A lysine on a loop of the target is the landmark of this site: in the starting model, the binder meets it with backbone hydrogen bonds, a salt bridge and an aromatic ring. The target is a plasmid stabilization protein from Sphingobacteriaceae, possibly one domain of it, and our binder is an 80-residue minibinder. All the structures and outcomes here are computed, not measured.

Here is the target: MDYGLYFLDEVKSDIREAKDLYKTQKPGLEKRFAQEIKKSILKLQNHPKSYEIRYKNIRSVFTEVFPYAIHFFIDDKLKQVVIIAILHQSRNQNINQDR

And here is the starting binder: MSIYDFLDEKQKELVELIKKAKSADDLSDNDFAYSWALIVKLIKKARKYPEIKGEAKKVAYKYKSLSPDFPEDQLKKLDQ

Modelled complex:
């Protein structure tokens, strides 16, 4: 791996909150969520530039089973992938906003 | 209580840069990316501490004008 990995503190909090929510829904589901997040981050860390830039320098990857987007940017000077957000994505986000 | 009560010194600097910016190009690449995370933080704090919601909305909507791809469903949480 050529890139280091750095998580903002707010991202760690986001993961904890999502895990708590899933555990409330069904014990064990939070572990499956955590495994999917870990898998997704390892994949993006291996080839971070293969992921599409959404706007300016922000890249995003979507988890397969859980409805989450991982947002990051690449600091080429430090050779780090910086995870800036992990957010629950709305299925109706573009359709239901102020139309 | 103020949004600044939750922010470190760099985050306070980012708020001021966001307020002054006319376009995304007025922010460095790193500042633009860290500002995305800052807006998410402000939204979360405003849900927990409604008294800062007005300040948080001003900064968040200003950032949205600079970053059209910022998730609209996150901003809607400030209207609830």
């Amino acid at each position: 791996m050529d890139y280091g990995l750095y998580f903002l503190d707010e991202v760690k909090s986001d993961i904890r909150e999502a895990k708590d929510l899933y555990k409330t829904q069904k014990p064990g589901l939070e572990k499956r969520f955590a495994q999917e997040i870990k898998k997704s981050i390892l994949k993006l860390q291996n080839h971070p530039k293969s992921y599409e830039i959404r706007y300016k320098n922000i890249r995003s990857v979507f988890t397969e089973v859980f409805p989450y987007a991982i947002h990051f940017f690449i600091d080429d000077k430090l050779k780090q992938v910086v995870i800036i957000a992990i957010l629950h994505q709305s299925r109706n986000q573009n359709i239901n906003q102020d139309r | 209580m103020s949004i600044y009560d939750f922010l470190d010194e760099k985050q306070k600097e980012l708020v001021e840069l966001i307020k002054k910016a006319k376009s995304a190009d007025d922010l460095s690449d790193n500042d633009f990316a860290y500002s995305w995370a800052l807006i998410v933080k402000l939204i979360k704090k405003a849900r927990k501490y409604p008294e800062i919601k007005g300040e948080a909305k001003k900064v968040a909507y200003k950032y949205k004008s600079l970053s059209p791809d910022f998730p609209e469903d996150q901003l809607k949480k400030l209207d609830q």

That lysine is the target's Lys56. The binder's second helix runs from there across the target's strand residues Phe73, Ile84 and Leu87 to an acidic patch of Glu10, Asp14 and Glu17. Each step mutates the current lead, initially this starting binder, and is compared with it.

## Step 1

We begin with isoleucine in place of Trp36 and glutamine in place of Glu72. The design comes out far behind in the prediction, with no reliable binding position. Trp36 lay against the target's Ile58, His71 and Ile84, while Glu72 had no lasting contact, so the lost ring is the likelier cause.

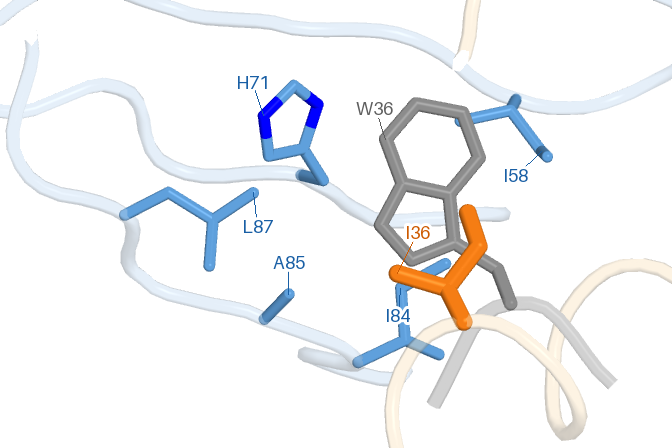
Isoleucine (orange) in place of Trp36 (gray), with target residues including Ile58, His71 and Ile84 in blue. The close-ups each come from a single predicted structure, whose polar contacts are dashed; the text goes by what most predictions agree on, which may be fewer bonds.

## Step 2

Asparagine in place of Asp29, with glutamate in place of Gln74, comes out ahead in the prediction and becomes the current lead. Position 29 trades its salt bridge to the target's Lys56 for a hydrogen bond, and position 74 stays against the target's Leu87. These contacts don't explain the gain.

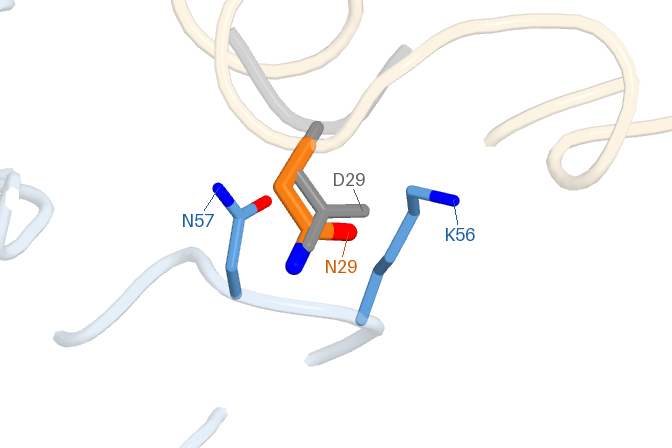
Asparagine in place of Asp29, beside the target's Lys56 and Asn57.

## Step 3

With aspartate in place of Asn30 and glutamine in place of Asp73, the prediction puts the design far behind. Gln73 reaches the target's Ser90 and Gln93. But Asn30 had hydrogen-bonded to the target's Asp75, and an acid there probably repels it.

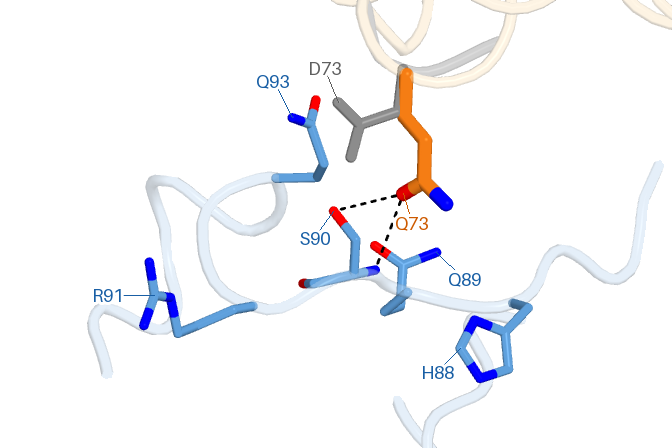
Glutamine in place of Asp73, near the target's Ser90 and Gln93.

## Step 4

Next come leucine in place of Ala33 and histidine in place of Val40. The result falls far behind, and the model cannot place the binder with confidence. Ala33 sat against the target's Phe73, and Val40 against its Leu87. Either larger side chain may crowd the interface.

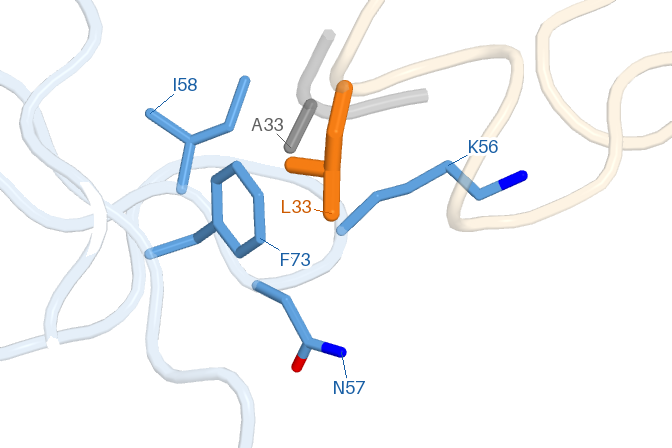
Leucine in place of Ala33, near the target's Ile58 and Phe73.

## Step 5

Aspartate in place of Ala24 and asparagine in place of Lys44 come out behind in the prediction. Asp24 adds a hydrogen bond to the target's Tyr55. However, the short, neutral Asn44 gives up a salt bridge to the target's Asp14, plausibly the greater cost.

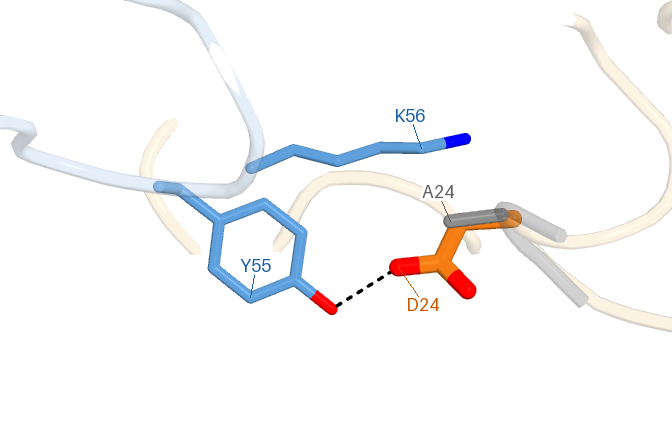
Aspartate in place of Ala24, beside the target's Tyr55 and Lys56.

## Step 6

Now take phenylalanine in place of Trp36, asparagine in place of Val40 and glutamate in place of Pro68. The prediction is level, and the current lead stays. Phe36 extends its packing to the target's Ala85 and Leu87. Asn40 swaps the target's Leu87 for a hydrogen bond to Asp14, and Glu68 leaves the target's Tyr55. Gains and losses may cancel.

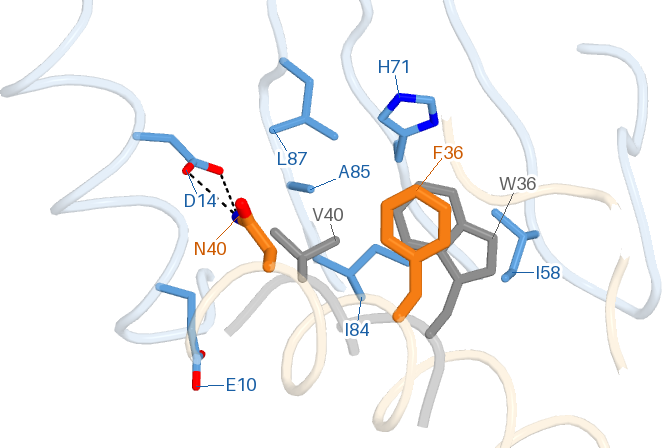
Phenylalanine in place of Trp36 and asparagine in place of Val40, near the target's Asp14, Ile84 and Leu87.

## Step 7

Leucine in place of Pro68 and glutamate in place of Asp69 leave the design behind in the prediction. In this binder loop, position 68 loses the target's Tyr55 and position 69 loses its Arg54. Proline's rigid ring may have helped hold the loop against them.

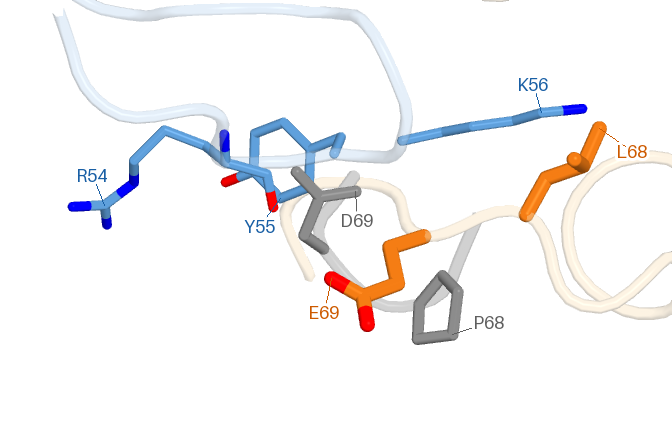
Leucine in place of Pro68 and glutamate in place of Asp69, by the target's Arg54, Tyr55 and Lys56.

## Step 8

We try phenylalanine in place of Trp36 with valine in place of Ile39. This pair comes out ahead, and both are carried forward. Phe36 keeps tryptophan's partners and adds the target's Ala85 and Leu87, suggesting that the smaller ring fits this hydrophobic surface better. Val39 has no stable target contact, though it could contribute indirectly.

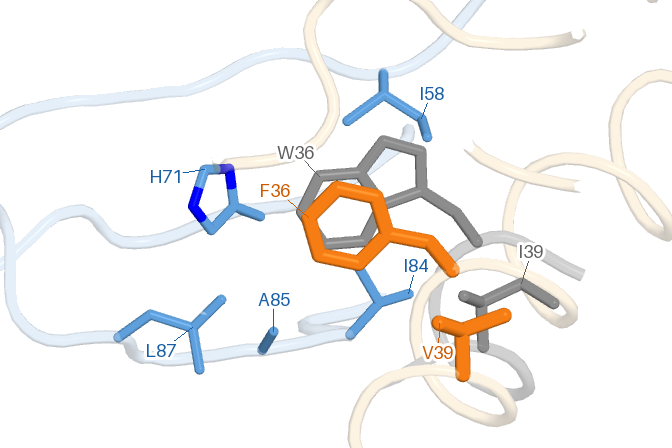
Phenylalanine in place of Trp36 and valine in place of Ile39, with the target's Ile58, Ile84 and Leu87.

## Step 9

With arginine in place of Lys10 and glycine in place of Ala37, the prediction is essentially unchanged, so neither is kept. The binder's position 10 stays off the interface. Glycine only grazes the target's Ile84, so alanine's packing there looks dispensable.

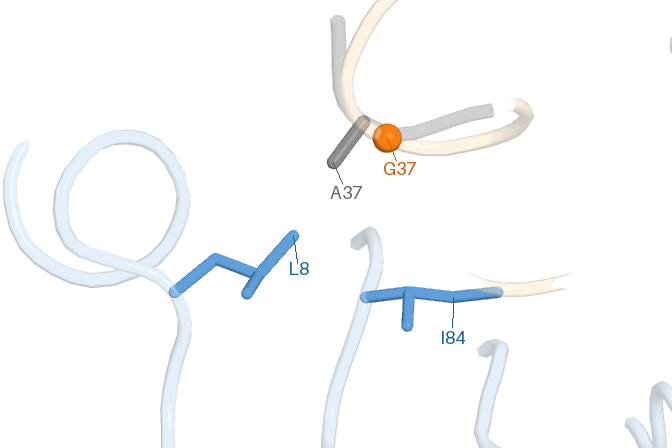
Glycine in place of Ala37, near the target's Leu8 and Ile84.

## Step 10

Aspartate in place of Tyr34, alongside glutamine in place of Glu74, comes out far behind, and no dependable complex emerges. Tyr34 covered the target's Leu8 and Phe73, greasy neighbours that would poorly suit a charge. Undoing the earlier mutation at position 74 may also hurt.

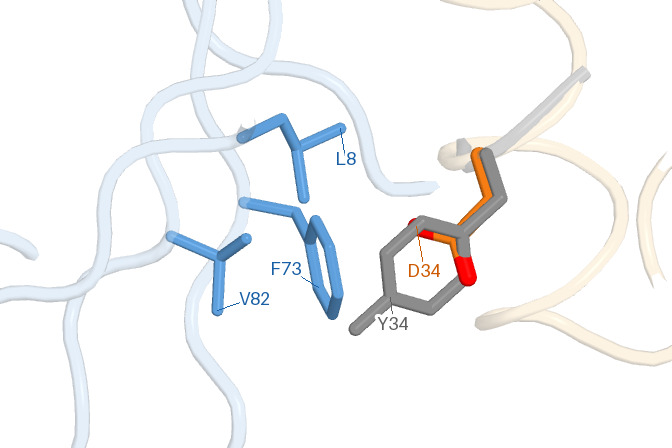
Aspartate in place of Tyr34, laid onto the earlier design's pose, with the target's Leu8, Phe73 and Val82.

## Step 11

For leucine in place of Phe36 and glutamate in place of Ala37, the prediction puts the design behind. Leucine keeps the target's Ile58 and Ile84 but loses His71, Ala85 and Leu87. Glu37 gains backbone hydrogen bonds, yet brings its charge close to the target's Glu10. Either could be costly.

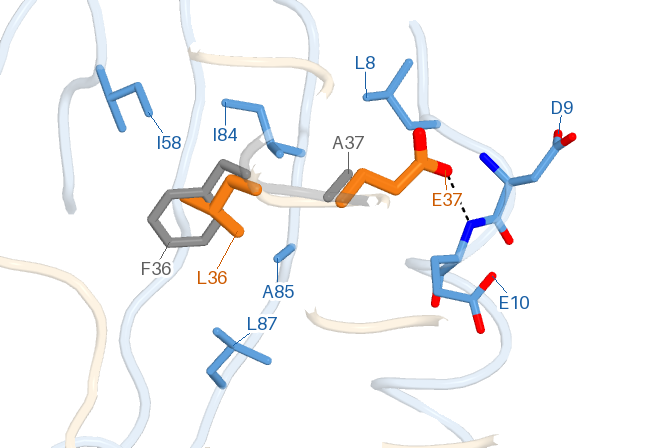
Leucine in place of Phe36 and glutamate in place of Ala37, near the target's Glu10, Ile58 and Ile84.

## Step 12

Here we have asparagine in place of Leu27 and glutamate in place of Asp73. The design lands far behind, with its binding position uncertain. Leu27 bonded to the target's Lys56 through the backbone, and Asp73 to the backbone of the target's Ser90. Both mutations may disturb that geometry.

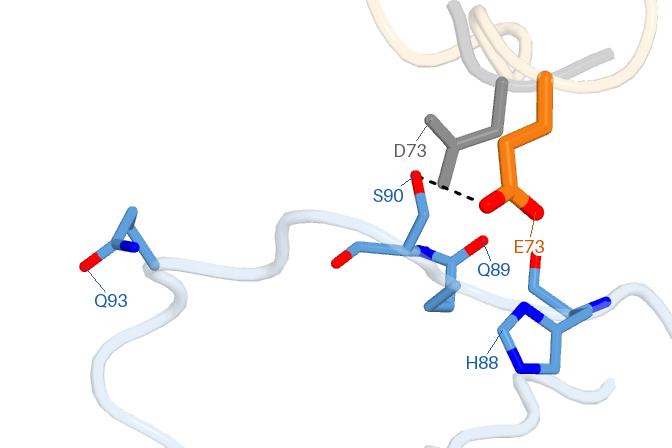
Glutamate in place of Asp73, near the target's His88 and Ser90.

## Step 13

Leucine in place of Tyr63 and histidine in place of Asp73 come out far behind in the prediction. His73 shifts the hydrogen bond from the target's Ser90 to its His88, and the binder's Pro68 leaves the target's Tyr55. Tyr63 only brushed the target, so the contacts hardly explain so large a drop.

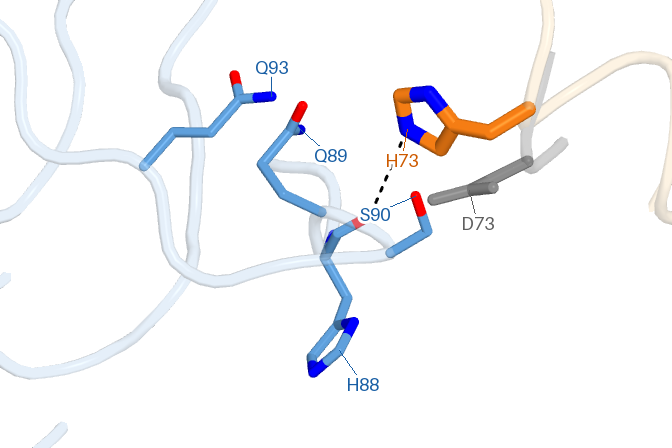
Histidine in place of Asp73, near the target's His88, Gln89 and Ser90.

## Step 14

Combine leucine in place of Ala33 with asparagine in place of Lys44, and the prediction falls far behind. Salt bridges to the target's Asp14 and Glu17 vanish. Leu33 reaches the target's Ile58, but the binder's Asn29 lets go of the target's Lys56 and Asn57, as though the extra bulk wedges the helix away.

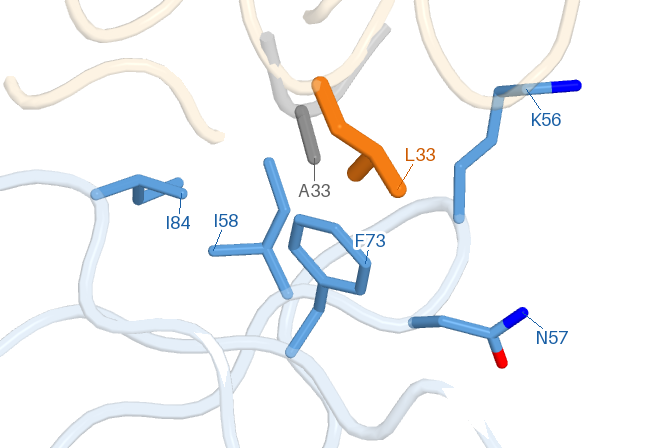
Leucine in place of Ala33, with the target's Lys56, Asn57, Ile58 and Phe73.

## Step 15

This step has leucine in place of Ala24, glutamate in place of Asp25 and valine in place of Glu74. It comes out behind. Leu24 makes a backbone hydrogen bond to the target's Lys56, while Glu25 loses a faint contact there. Val74 scarcely reaches the target's Leu87, perhaps loosening the binder's fourth helix.

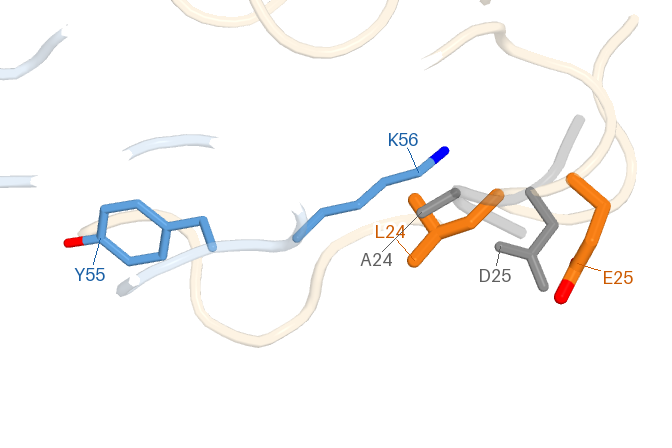
Leucine in place of Ala24 and glutamate in place of Asp25, by the target's Tyr55 and Lys56.

## Step 16

Arginine in place of Lys10, glycine in place of Ala37 and leucine in place of Glu72 come out level in the prediction, leaving the current lead as it is. Gly37 touches the target only lightly, and the others make no lasting contact. Relative to step 9, adding Leu72 makes no evident difference.

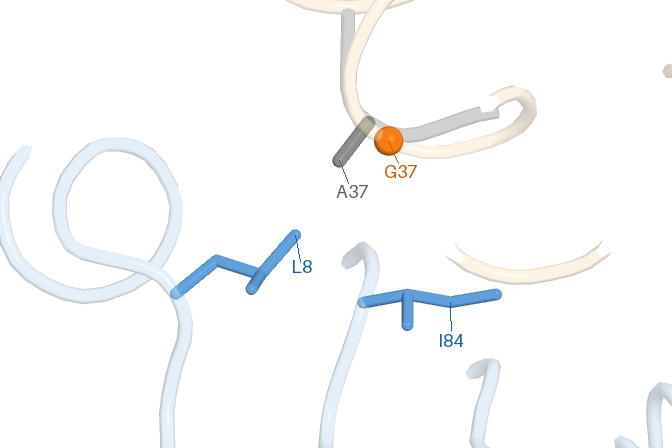
Glycine in place of Ala37, beside the target's Leu8 and Ile84.

## Step 17

With aspartate in place of Asn29, lysine in place of Arg47 and tyrosine in place of Glu74, the design comes out behind. Asp29 restores the salt bridge to the target's Lys56, and Tyr74 still rests on its Leu87. Position 47 loses a salt bridge to the target's Glu17, possibly because lysine has less reach.

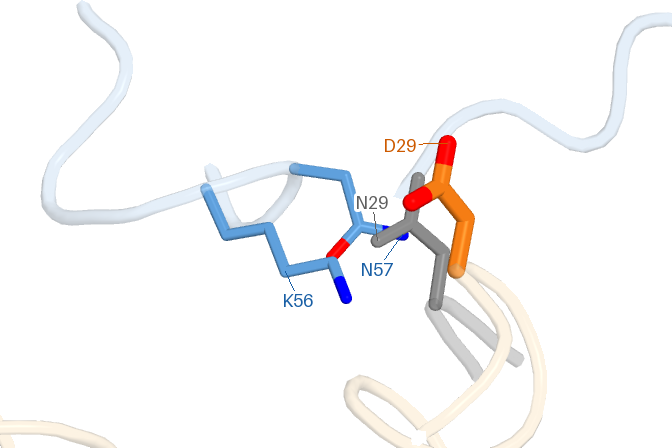
Aspartate in place of Asn29, beside the target's Lys56 and Asn57.

## Step 18

Glutamate in place of Gln11, glycine in place of Ala37 and leucine in place of Glu72 come out ahead in the prediction, giving a new current lead. Elsewhere, the binder's Ala33 gains the target's Ile58, and its Tyr34 regains the target's Val82. Compared with step 16, this design has Glu11 and retains Lys10. Neither position has a steady target contact, so the cause is unclear.

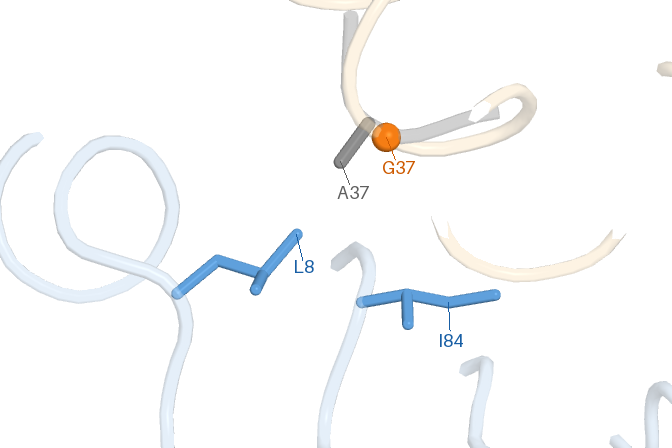
Glycine in place of Ala37, with the target's Leu8 and Ile84.

## Step 19

Take valine in place of Phe32, isoleucine in place of Asp73 and isoleucine in place of Glu74. The prediction puts this design behind. Ile73 leaves the target's Ser90, while Ile74 keeps its Leu87. Val32 retains the target's Tyr55 but loses Lys56 and Ile58, and nearby backbone hydrogen bonds disappear, suggesting that the ring helped seat the binder against this loop.

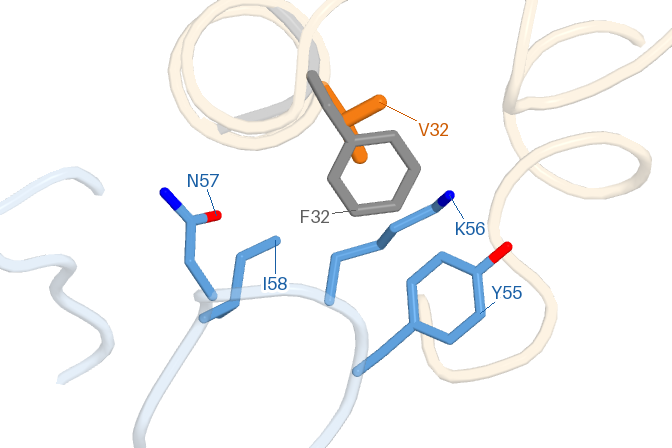
Valine in place of Phe32, near the target's Tyr55, Lys56 and Ile58.

## What the predictions favor

The best design is the one from step 18, carrying Glu11, Asn29, Phe36, Gly37, Val39, Leu72 and Glu74. It comes out far ahead of the start in the prediction, with a confidently modelled interface.

Its sequence is: MSIYDFLDEKEKELVELIKKAKSADDLSNNDFAYSFGLVVKLIKKARKYPEIKGEAKKVAYKYKSLSPDFPLDELKKLDQ

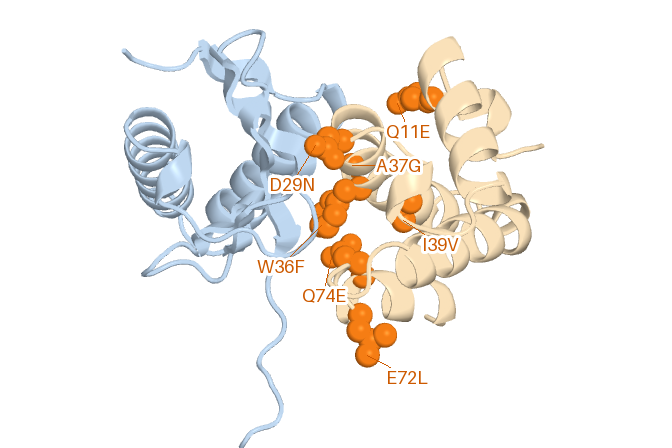
The final complex, with the target pale blue, the binder pale orange and side chains that differ from the start as orange spheres.

Since mutations always came in groups, single-position preferences are inferences. The predictions favor aromatic rings along the binder's second helix: Phe32 against the target's Lys56 loop, Tyr34 over its Leu8 and Phe73, and Phe36 on the surface around its Ile58 and Ile84. Between these, they favor small residues, alanine at 33 and glycine or alanine at 37.

Around that core, they favor the binder's Lys44 and Arg47 facing the target's acidic patch, and backbone hydrogen bonds from binder positions 24, 27 and 29 to the Lys56 loop. They also favor keeping the binder's Pro68, Asp73 and Glu74, as no replacement there came out ahead. What they count against is bulk at binder position 33, losing the rings at 32, 34 or 36, and acids at 30 or 37, where the target's own negative charges lie close by.